The starting design was an antibody Fv modelled against heat shock protein 15 from Pseudomonadota.

Target: MRLDKWLWAARFYKTRRLATDEINKGRVKVNGSEAKPARNVAVGDLLTIRKLQTIFEVEVRQLIEQRGPASVATTMYTETDESIKRREHERELRRLSPQPSSETLTSRDKRRLRDVKQGKIF

Starting design: VH: EVKLVESGGGLVQPGGSLTLSCATSGFIFSLRHMYWVRQTPEKRLEWVAYIAPDGSASYYSDAVKGRFTISRDNAKNTLFLQMSRLKSEDTAVYYCARHSYGPLYYWGQGTSVTVSS VL: DVVMTQTPLSLPVSLGDQASISCRSSQSLLELGTKNLLHWYLQKPGQSPKLLIYKVSNRASGVPDRFSGSGSGTDFTLKISRVEAEDLGVYFCSQDIGNFRVTFGGGTKLEIK

Predicted structure:
């Protein structure tokens, strides 16, 4: 199954053409190496998918050629522990960061930000 | 630290029902594929059921299909196995397991189910 | 379903011996659109199974280098270069072909002669 088709079917990209374009820009790696859109993927392959605000690292679990509902797409891959930890860490830092509007953090927010930075929660 | 803790096992007569629970912590449960696996008195390991991270898809072994239901409560980080029409063949230690990086990497301690008259 | 056959069922050894356990699948794990998703577990007495080797040859965290795995397609082997007392227990192979149906071998009991 082609990499671009798989990425579209798994709902990482809204169209197959967008998946192809992002692969050609080097934003998708297979097992640590840059890939072509036509590369065949196998169950067990590790994909790194760079998006604007985040990086997903996923293992291929199913090779379903049709783009079904989101319920089917969630069965097609599993995200690695490191990818989830990194994404949630980055998401919490953005949520707790000071805003240009001089907003003040509550005591709870300050405690949570310290805990995230120290790796106690993710 | 990843923790999986099964509960709800016990002694049940044939034809009875039982619900197993697995309390989880130390990871984002709602993003994880989850499994039930059982170990028979003969020490054989048998896959029982799978559920997708959002609960939208589930699959069962042929031995339990139509009798068991896997479910999850992502708000409470808890996995369930509802068992009905229990048979002596269902006697086993039941483990919940979390899929990771290809294998079933994290297992609970198990909960014992005995089906006997 | 893919059937996993382990041999031997019981493997008596002396401490310091080399041990070898075989696992054979009823279908090639390459032909099922997978990448040899074959794993090994050790279950020590009174414990749940623990991952030893994943994807044929990769040691899990904390597993000593005396454990090695090899094989492809239908035939897979786990080797222990020098058996120690903590290595005793039941070894299981398993396959994970991505259809969420995990199957296990029947187990191999590693025990003292």
């Amino acid at each position: 199954m082609r990499l671009d088709k798989w990425l579209w079917a798994a709902r990482f990209y809204k169209t197959r053409r967008l998946a192809t374009d992002e692969i050609n820009k080097g934003r998708v790696k297979v097992n640590g190496s840059e890939a072509k859109p036509a590369r065949n993927v196998a169950v067990g392959d590790l994909l790194t998918i760079r998006k604007l605000q985040t990086i997903f690292e996923v293992e291929v679990r199913q090779l379903i050629e049709q783009r079904g509902p989101a319920s089917v797409a969630t069965t097609m891959y599993t995200e690695t522990d490191e990818s989830i930890k990194r994404r949630e860490h980055e998401r919490e830092l953005r949520r707790l960061s000071p805003q240009p509007s001089s907003e003040t953090l509550t005591s709870r927010d300050k405690r949570r930000l310290r805990d995230v930075k120290q790796g106690k929660i993710f | 630290e990843v923790k999986l803790v099964e509960s709800g096992g016990g002694l049940v007569q044939p034809g009875g029902s039982l619900t197993l629970s697995c309390a989880t912590s130390g990871f984002i449960f709602s993003l994880r594929h989850m499994y039930w696996v059982r170990q028979t008195p003969e020490k054989r390991l048998e896959w029982v059921a799978y559920i997708a991270p959002d609960g939208s898809a589930s699959y069962y072994s042929d031995a339990v299909k139509g009798r068991f239901t896997i479910s999850r409560d992502n708000a409470k980080n808890t996995l369930f196995l509802q068992m009905s029409r229990l048979k002596s063949e269902d006697t086993a230690v039941y483990y919940c397991a979390r899929h990771s990086y290809g294998p079933l990497y994290y297992w609970g301690q198990g909960t014992s189910v005995t089906v006997s008259s | 379903d893919v059937v996993m056959t382990q041999t031997p069922l019981s493997l008596p050894v002396s401490l310091g011996d080399q041990a070898s356990i075989s696992c054979r699948s009823s279908q090639s794990l390459l032909e099922l659109g997978t990448k040899n998703l074959l794993h090994w577990y050790l279950q020590k007495p009174g414990q749940s199974p623990k991952l030893l080797i994943y994807k044929v040859s990769n040691r899990a965290s904390g597993v000593p280098d005396r454990f090695s795995g090899s094989g492809s397609g239908t035939d897979f082997t786990l080797k222990i270069s020098r058996v120690e007392a903590e290595d005793l227990g039941v070894y299981f192979c398993s396959q994970d072909i991505g259809n969420f149906r995990v199957t296990f071998g029947g187990g191999t009991k590693l025990e003292i002669k």

Numbering is sequential along each chain; antibody residues are marked heavy or light, and all others are the target's. The heavy chain lay mainly along Ser71 to Glu88, while the light chain covered Val43 to Asp45 and reached Glu59, Arg61 and Gln62. All structures and outcomes here came from computation, not experiment. Each step was made on the template, the best design so far.

## Step 1: heavy Leu31→Glu + Gly102→Trp

Heavy Leu31 rested against Ile84, and the backbone of heavy Gly102 hydrogen-bonded to Glu59. With both substitutions, binding was expected to stay level with the template, which was kept.

Heavy Glu31 still touched Ile84 and formed a salt bridge with Arg87, but sat near the similarly charged Glu79. Heavy Trp102 found no stable partner. Gains and losses may have cancelled.

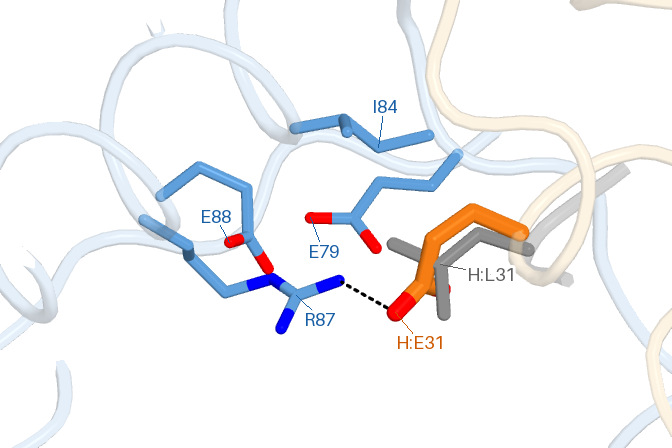
Heavy Leu31→Glu, with the old side chain gray, the new one orange, and target Glu79, Ile84, Arg87 and Glu88 blue. The close-ups each come from a single predicted structure, whose polar contacts are dashed; the description keeps to bonds found in a majority of the models.

## Step 2: light Thr34→Tyr

Light Thr34 only grazed Val43. In predicted binding, the advantage went to the template.

The tyrosine packed against Val43, so the contacts did not explain the loss. More contact alone was not enough.

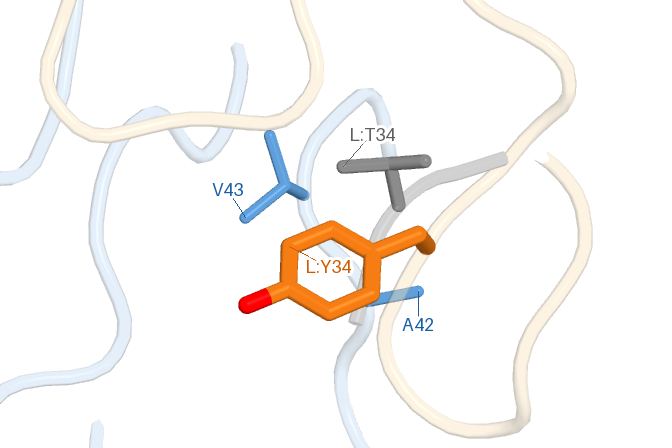
Light Thr34→Tyr beside target Ala42 and Val43.

## Step 3: light Lys35→Gly + Phe100→Pro

Light Lys35 made a backbone-to-backbone hydrogen bond with Val43 and a salt bridge with Asp45; light Phe100 lay against Gln62 and Thr75. The computed verdict was a large loss.

The variant could not be placed reliably on the target. Glycine removes the charge and loosens the backbone, while proline removes the aromatic ring and restricts the backbone, so either could have unsettled the interface.

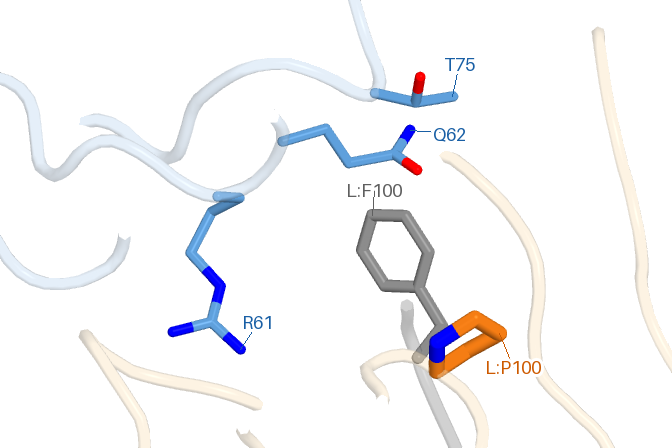
Light Phe100→Pro, overlaid on the template's pose, near target Arg61, Gln62 and Thr75.

## Step 4: heavy Arg98→Tyr + light Leu37→Pro

Heavy Arg98 formed a salt bridge with Asp81, and light Leu37 covered Val43 and Gly44. With these substitutions in place, predicted binding was weaker than for the template.

The tyrosine merely brushed Asp81, and the proline made no lasting contact. Losing the charge pair, the nonpolar packing or both probably accounted for the drop.

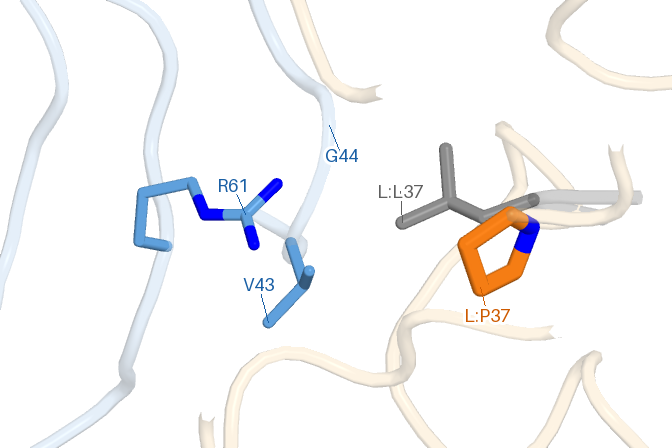
Light Leu37→Pro near target Val43, Gly44 and Arg61.

## Step 5: heavy Tyr50→Ser + light Phe100→Tyr

Heavy Tyr50 lightly touched Thr75, while light Phe100 packed against Gln62 and Thr75. Binding was expected to decrease relative to the template.

Light Tyr100 kept its packing, reached Arg61 and hydrogen-bonded to the Thr75 backbone. However, heavy Ser50 lost touch with the target, and heavy His33 lost its hydrogen bond to the Tyr77 backbone and its packing on Thr78. These indirect losses may have outweighed the additions.

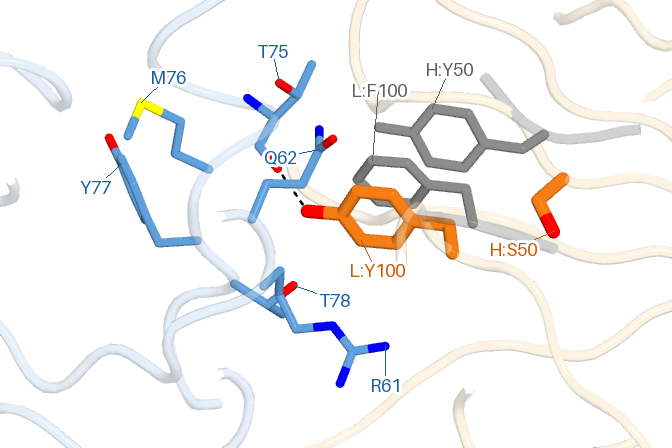
Light Phe100→Tyr + heavy Tyr50→Ser with target Arg61, Gln62 and Thr75 to Thr78.

## Step 6: light Asn99→Tyr

Light Asn99 had no consistent contact with the target. Predicted binding was a tie, and the template stayed.

The new ring only skimmed Gln62, apparently too little to matter.

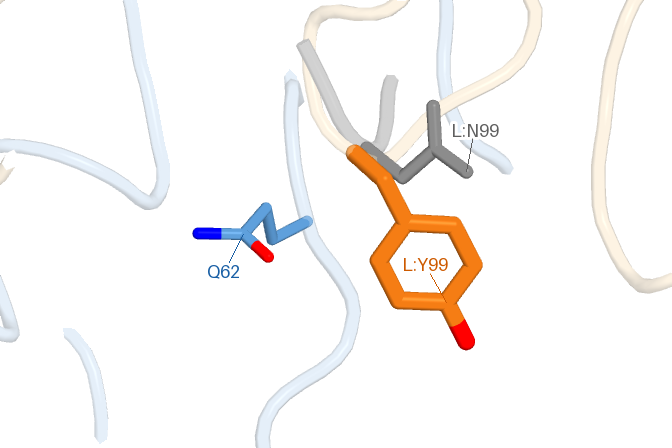
Light Asn99→Tyr beside target Gln62.

## Step 7: heavy Arg98→His + light Asp96→Gln

Both old residues formed salt bridges, heavy Arg98 with Asp81 and light Asp96 with Arg61. The computed verdict was a loss.

The histidine made no stable contact, the glutamine scarcely reached Arg61, and heavy His99 stopped packing on Arg61. Hydrogen bonds appeared from heavy Ser100 to Asp81 and from the heavy Gly102 backbone to Arg61, but seemingly could not replace the complementary charges.

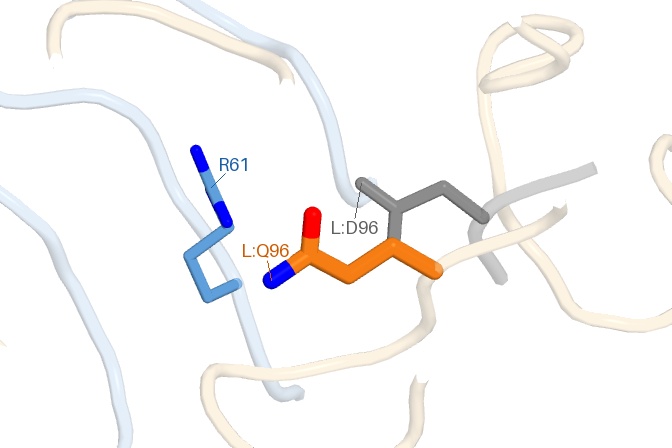
Light Asp96→Gln beside target Arg61.

## Step 8: heavy Ala57→His

Heavy Ala57 just reached Thr75. With histidine in place, predicted binding was stronger, and the variant became the template.

Heavy His57 lay against Ser71, Val72 and Thr75, and heavy Asp54 now packed on Ser71. The ring probably covered helical surface that alanine's methyl group had left open.

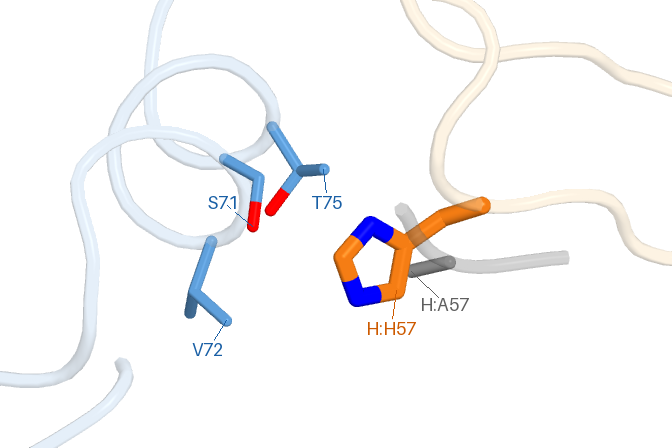
Heavy Ala57→His with target Ser71, Val72 and Thr75.

## Step 9: heavy Leu31→Ile + Tyr101→Leu

Heavy Leu31 touched Ile84, and heavy Tyr101 spanned Leu46, Glu59 and Thr80. Binding was expected to fall relative to the template.

Heavy Ile31 preserved the Ile84 contact, whereas heavy Leu101 only grazed Glu59. The lost packing was the likelier cause, though neither substitution was tested alone.

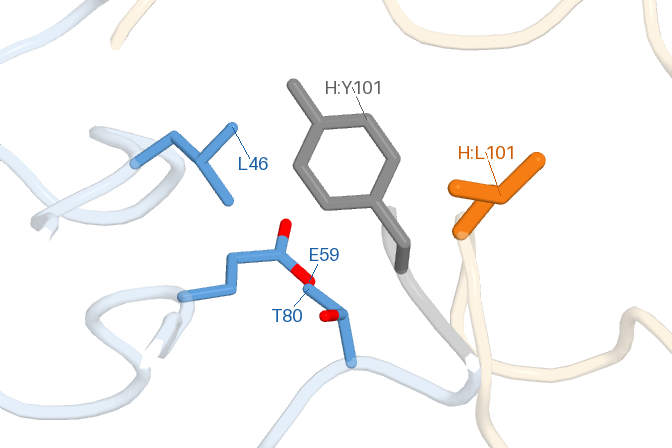
Heavy Tyr101→Leu with target Leu46, Glu59 and Thr80.

## Step 10: heavy Ser30→Asp + Asp54→Tyr

Heavy Ser30 had no regular partner, and heavy Asp54 rested on Ser71. In predicted binding, neither design had the advantage, so the template remained.

Heavy Asp30 stayed unengaged, while heavy Tyr54 packed on Thr74. Heavy Ser56 picked up Ser71 as heavy His57 let it go, and heavy Ile28 gained Ile84. This looked like a reshuffling of contacts with little net benefit.

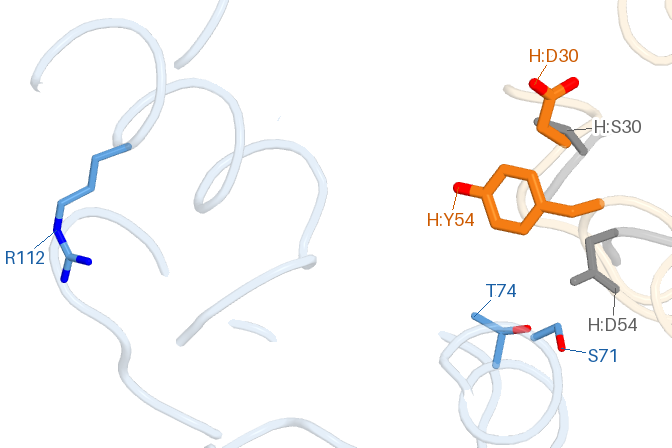
Heavy Asp54→Tyr + Ser30→Asp with target Ser71, Thr74 and Arg112.

## Step 11: heavy Ala52→Ser + Tyr101→Thr

Heavy Ala52 brushed Thr75, and heavy Tyr101 packed against Leu46, Glu59 and Thr80. The computed verdict was a gain, and both substitutions entered the template.

Heavy Ser52 still only brushed Thr75. Heavy Thr101 gave up Leu46 but held Glu59 and Thr80, and heavy Ile28 gained Ile84. Threonine, which like tyrosine carries a hydroxyl, may have suited these polar neighbours better than leucine did, but its share of the gain could not be separated from serine's.

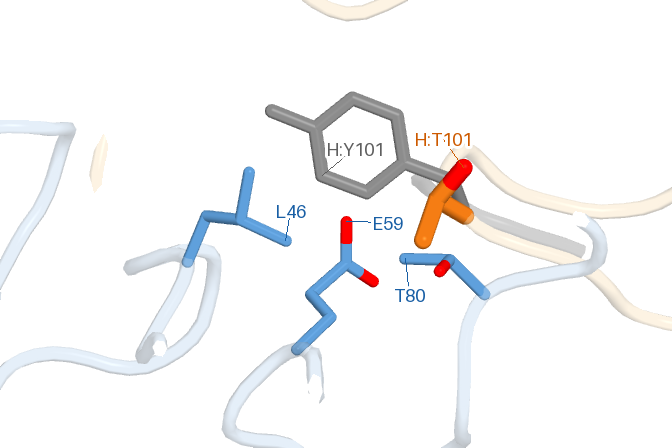
Heavy Tyr101→Thr with target Leu46, Glu59 and Thr80.

## Step 12: light Glu31→Ser + Gly33→Asn

Light Glu31 made no persistent contact, while light Gly33 shared a backbone hydrogen bond with Val43. With both substitutions in place, modelled binding was stronger, and this became the template.

Light Asn33 kept that bond and added packing on Leu63. The light Leu32 backbone bonded to Asn40, light Lys35 settled against Gly44, and heavy Thr101 reached Thr78. Light Ser31 stayed unengaged. The added side chain, the removed charge or both may have seated the loop better.

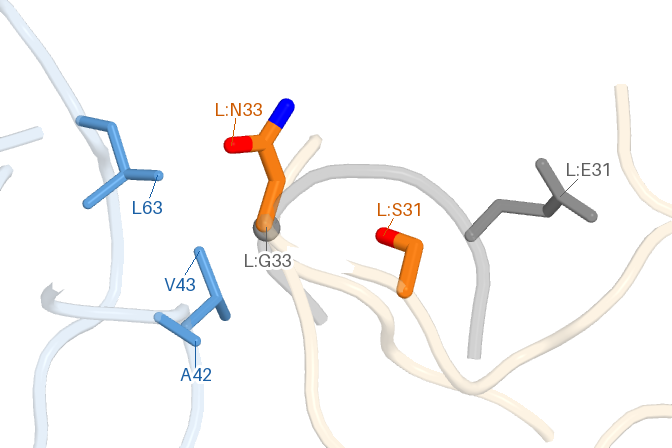
Light Gly33→Asn + Glu31→Ser with target Ala42, Val43 and Leu63.

## Step 13: heavy Leu31→Phe + light Lys55→Ile

Heavy Leu31 lay on Ile84; light Lys55 hydrogen-bonded to the Gly44 backbone and formed a salt bridge with Glu59. Binding was expected to decrease sharply relative to the template.

Heavy Phe31 retained Ile84, but light Ile55 had no stable partner. The newly acquired contacts with Asn40, Leu63 and Thr78 were lost, although light Lys35 gained a hydrogen bond to target Asn31. Isoleucine can reproduce neither of lysine's polar interactions, making it the more plausible cause.

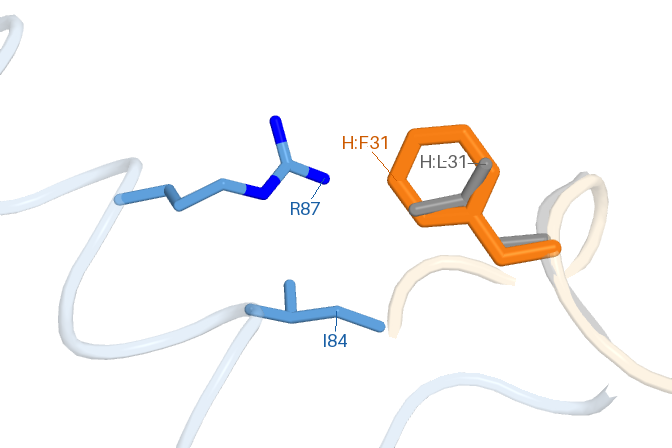
Heavy Leu31→Phe near target Ile84 and Arg87.

## Step 14: heavy Tyr50→Ile

Heavy Tyr50 made only glancing contact with Thr75. The advantage in predicted binding went to the template.

The isoleucine did not engage the target. Although the light Asp96 backbone gained a bond to Arg61, heavy His33 lost its packing on Thr75 and Thr78 and its bond to Tyr77. Step 5 showed similar losses, suggesting that the tyrosine ring held heavy His33 in position.

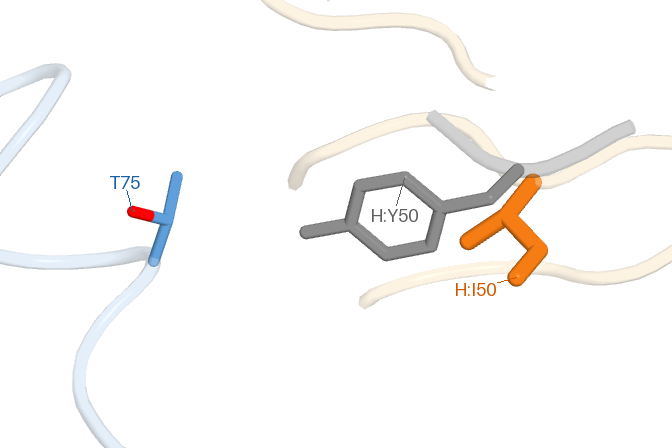
Heavy Tyr50→Ile near target Thr75.

## The final design

The best design came from step 12 and was predicted to bind far better than the start. It carried heavy Ala52→Ser + Ala57→His + Tyr101→Thr and light Glu31→Ser + Gly33→Asn.

Final design: VH: EVKLVESGGGLVQPGGSLTLSCATSGFIFSLRHMYWVRQTPEKRLEWVAYISPDGSHSYYSDAVKGRFTISRDNAKNTLFLQMSRLKSEDTAVYYCARHSTGPLYYWGQGTSVTVSS VL: DVVMTQTPLSLPVSLGDQASISCRSSQSLLSLNTKNLLHWYLQKPGQSPKLLIYKVSNRASGVPDRFSGSGSGTDFTLKISRVEAEDLGVYFCSQDIGNFRVTFGGGTKLEIK

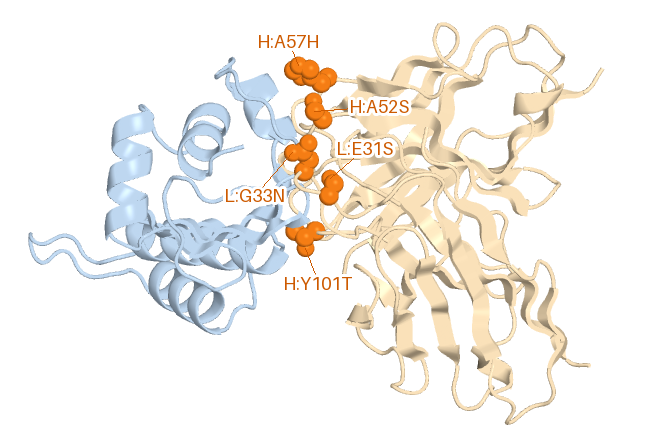
The whole final complex, with the target pale blue, the antibody pale orange and the substituted side chains as orange spheres.

## What the target wanted

The predictions favored matched charges: heavy Arg32 and Arg98 facing target Asp81, light Lys35 facing Asp45, light Lys55 facing Glu59, and light Asp96 facing Arg61. Nonpolar side chains supplied packing, with heavy Leu31 on Ile84, light Leu37 on Val43 and light Phe100 on Gln62 and Thr75.

They also favored histidine at heavy 57 against the helix, the only gain traced to a single substitution, and tyrosine at heavy 50, apparently supporting heavy His33. Compact polar residues at heavy 101 and light 33 did well, each as part of a pair.

The changes to avoid were those that removed salt bridges, put proline at packing positions or replaced heavy Tyr50. Adding aromatic bulk at the loosely engaged light 34 and light 99 brought no predicted benefit.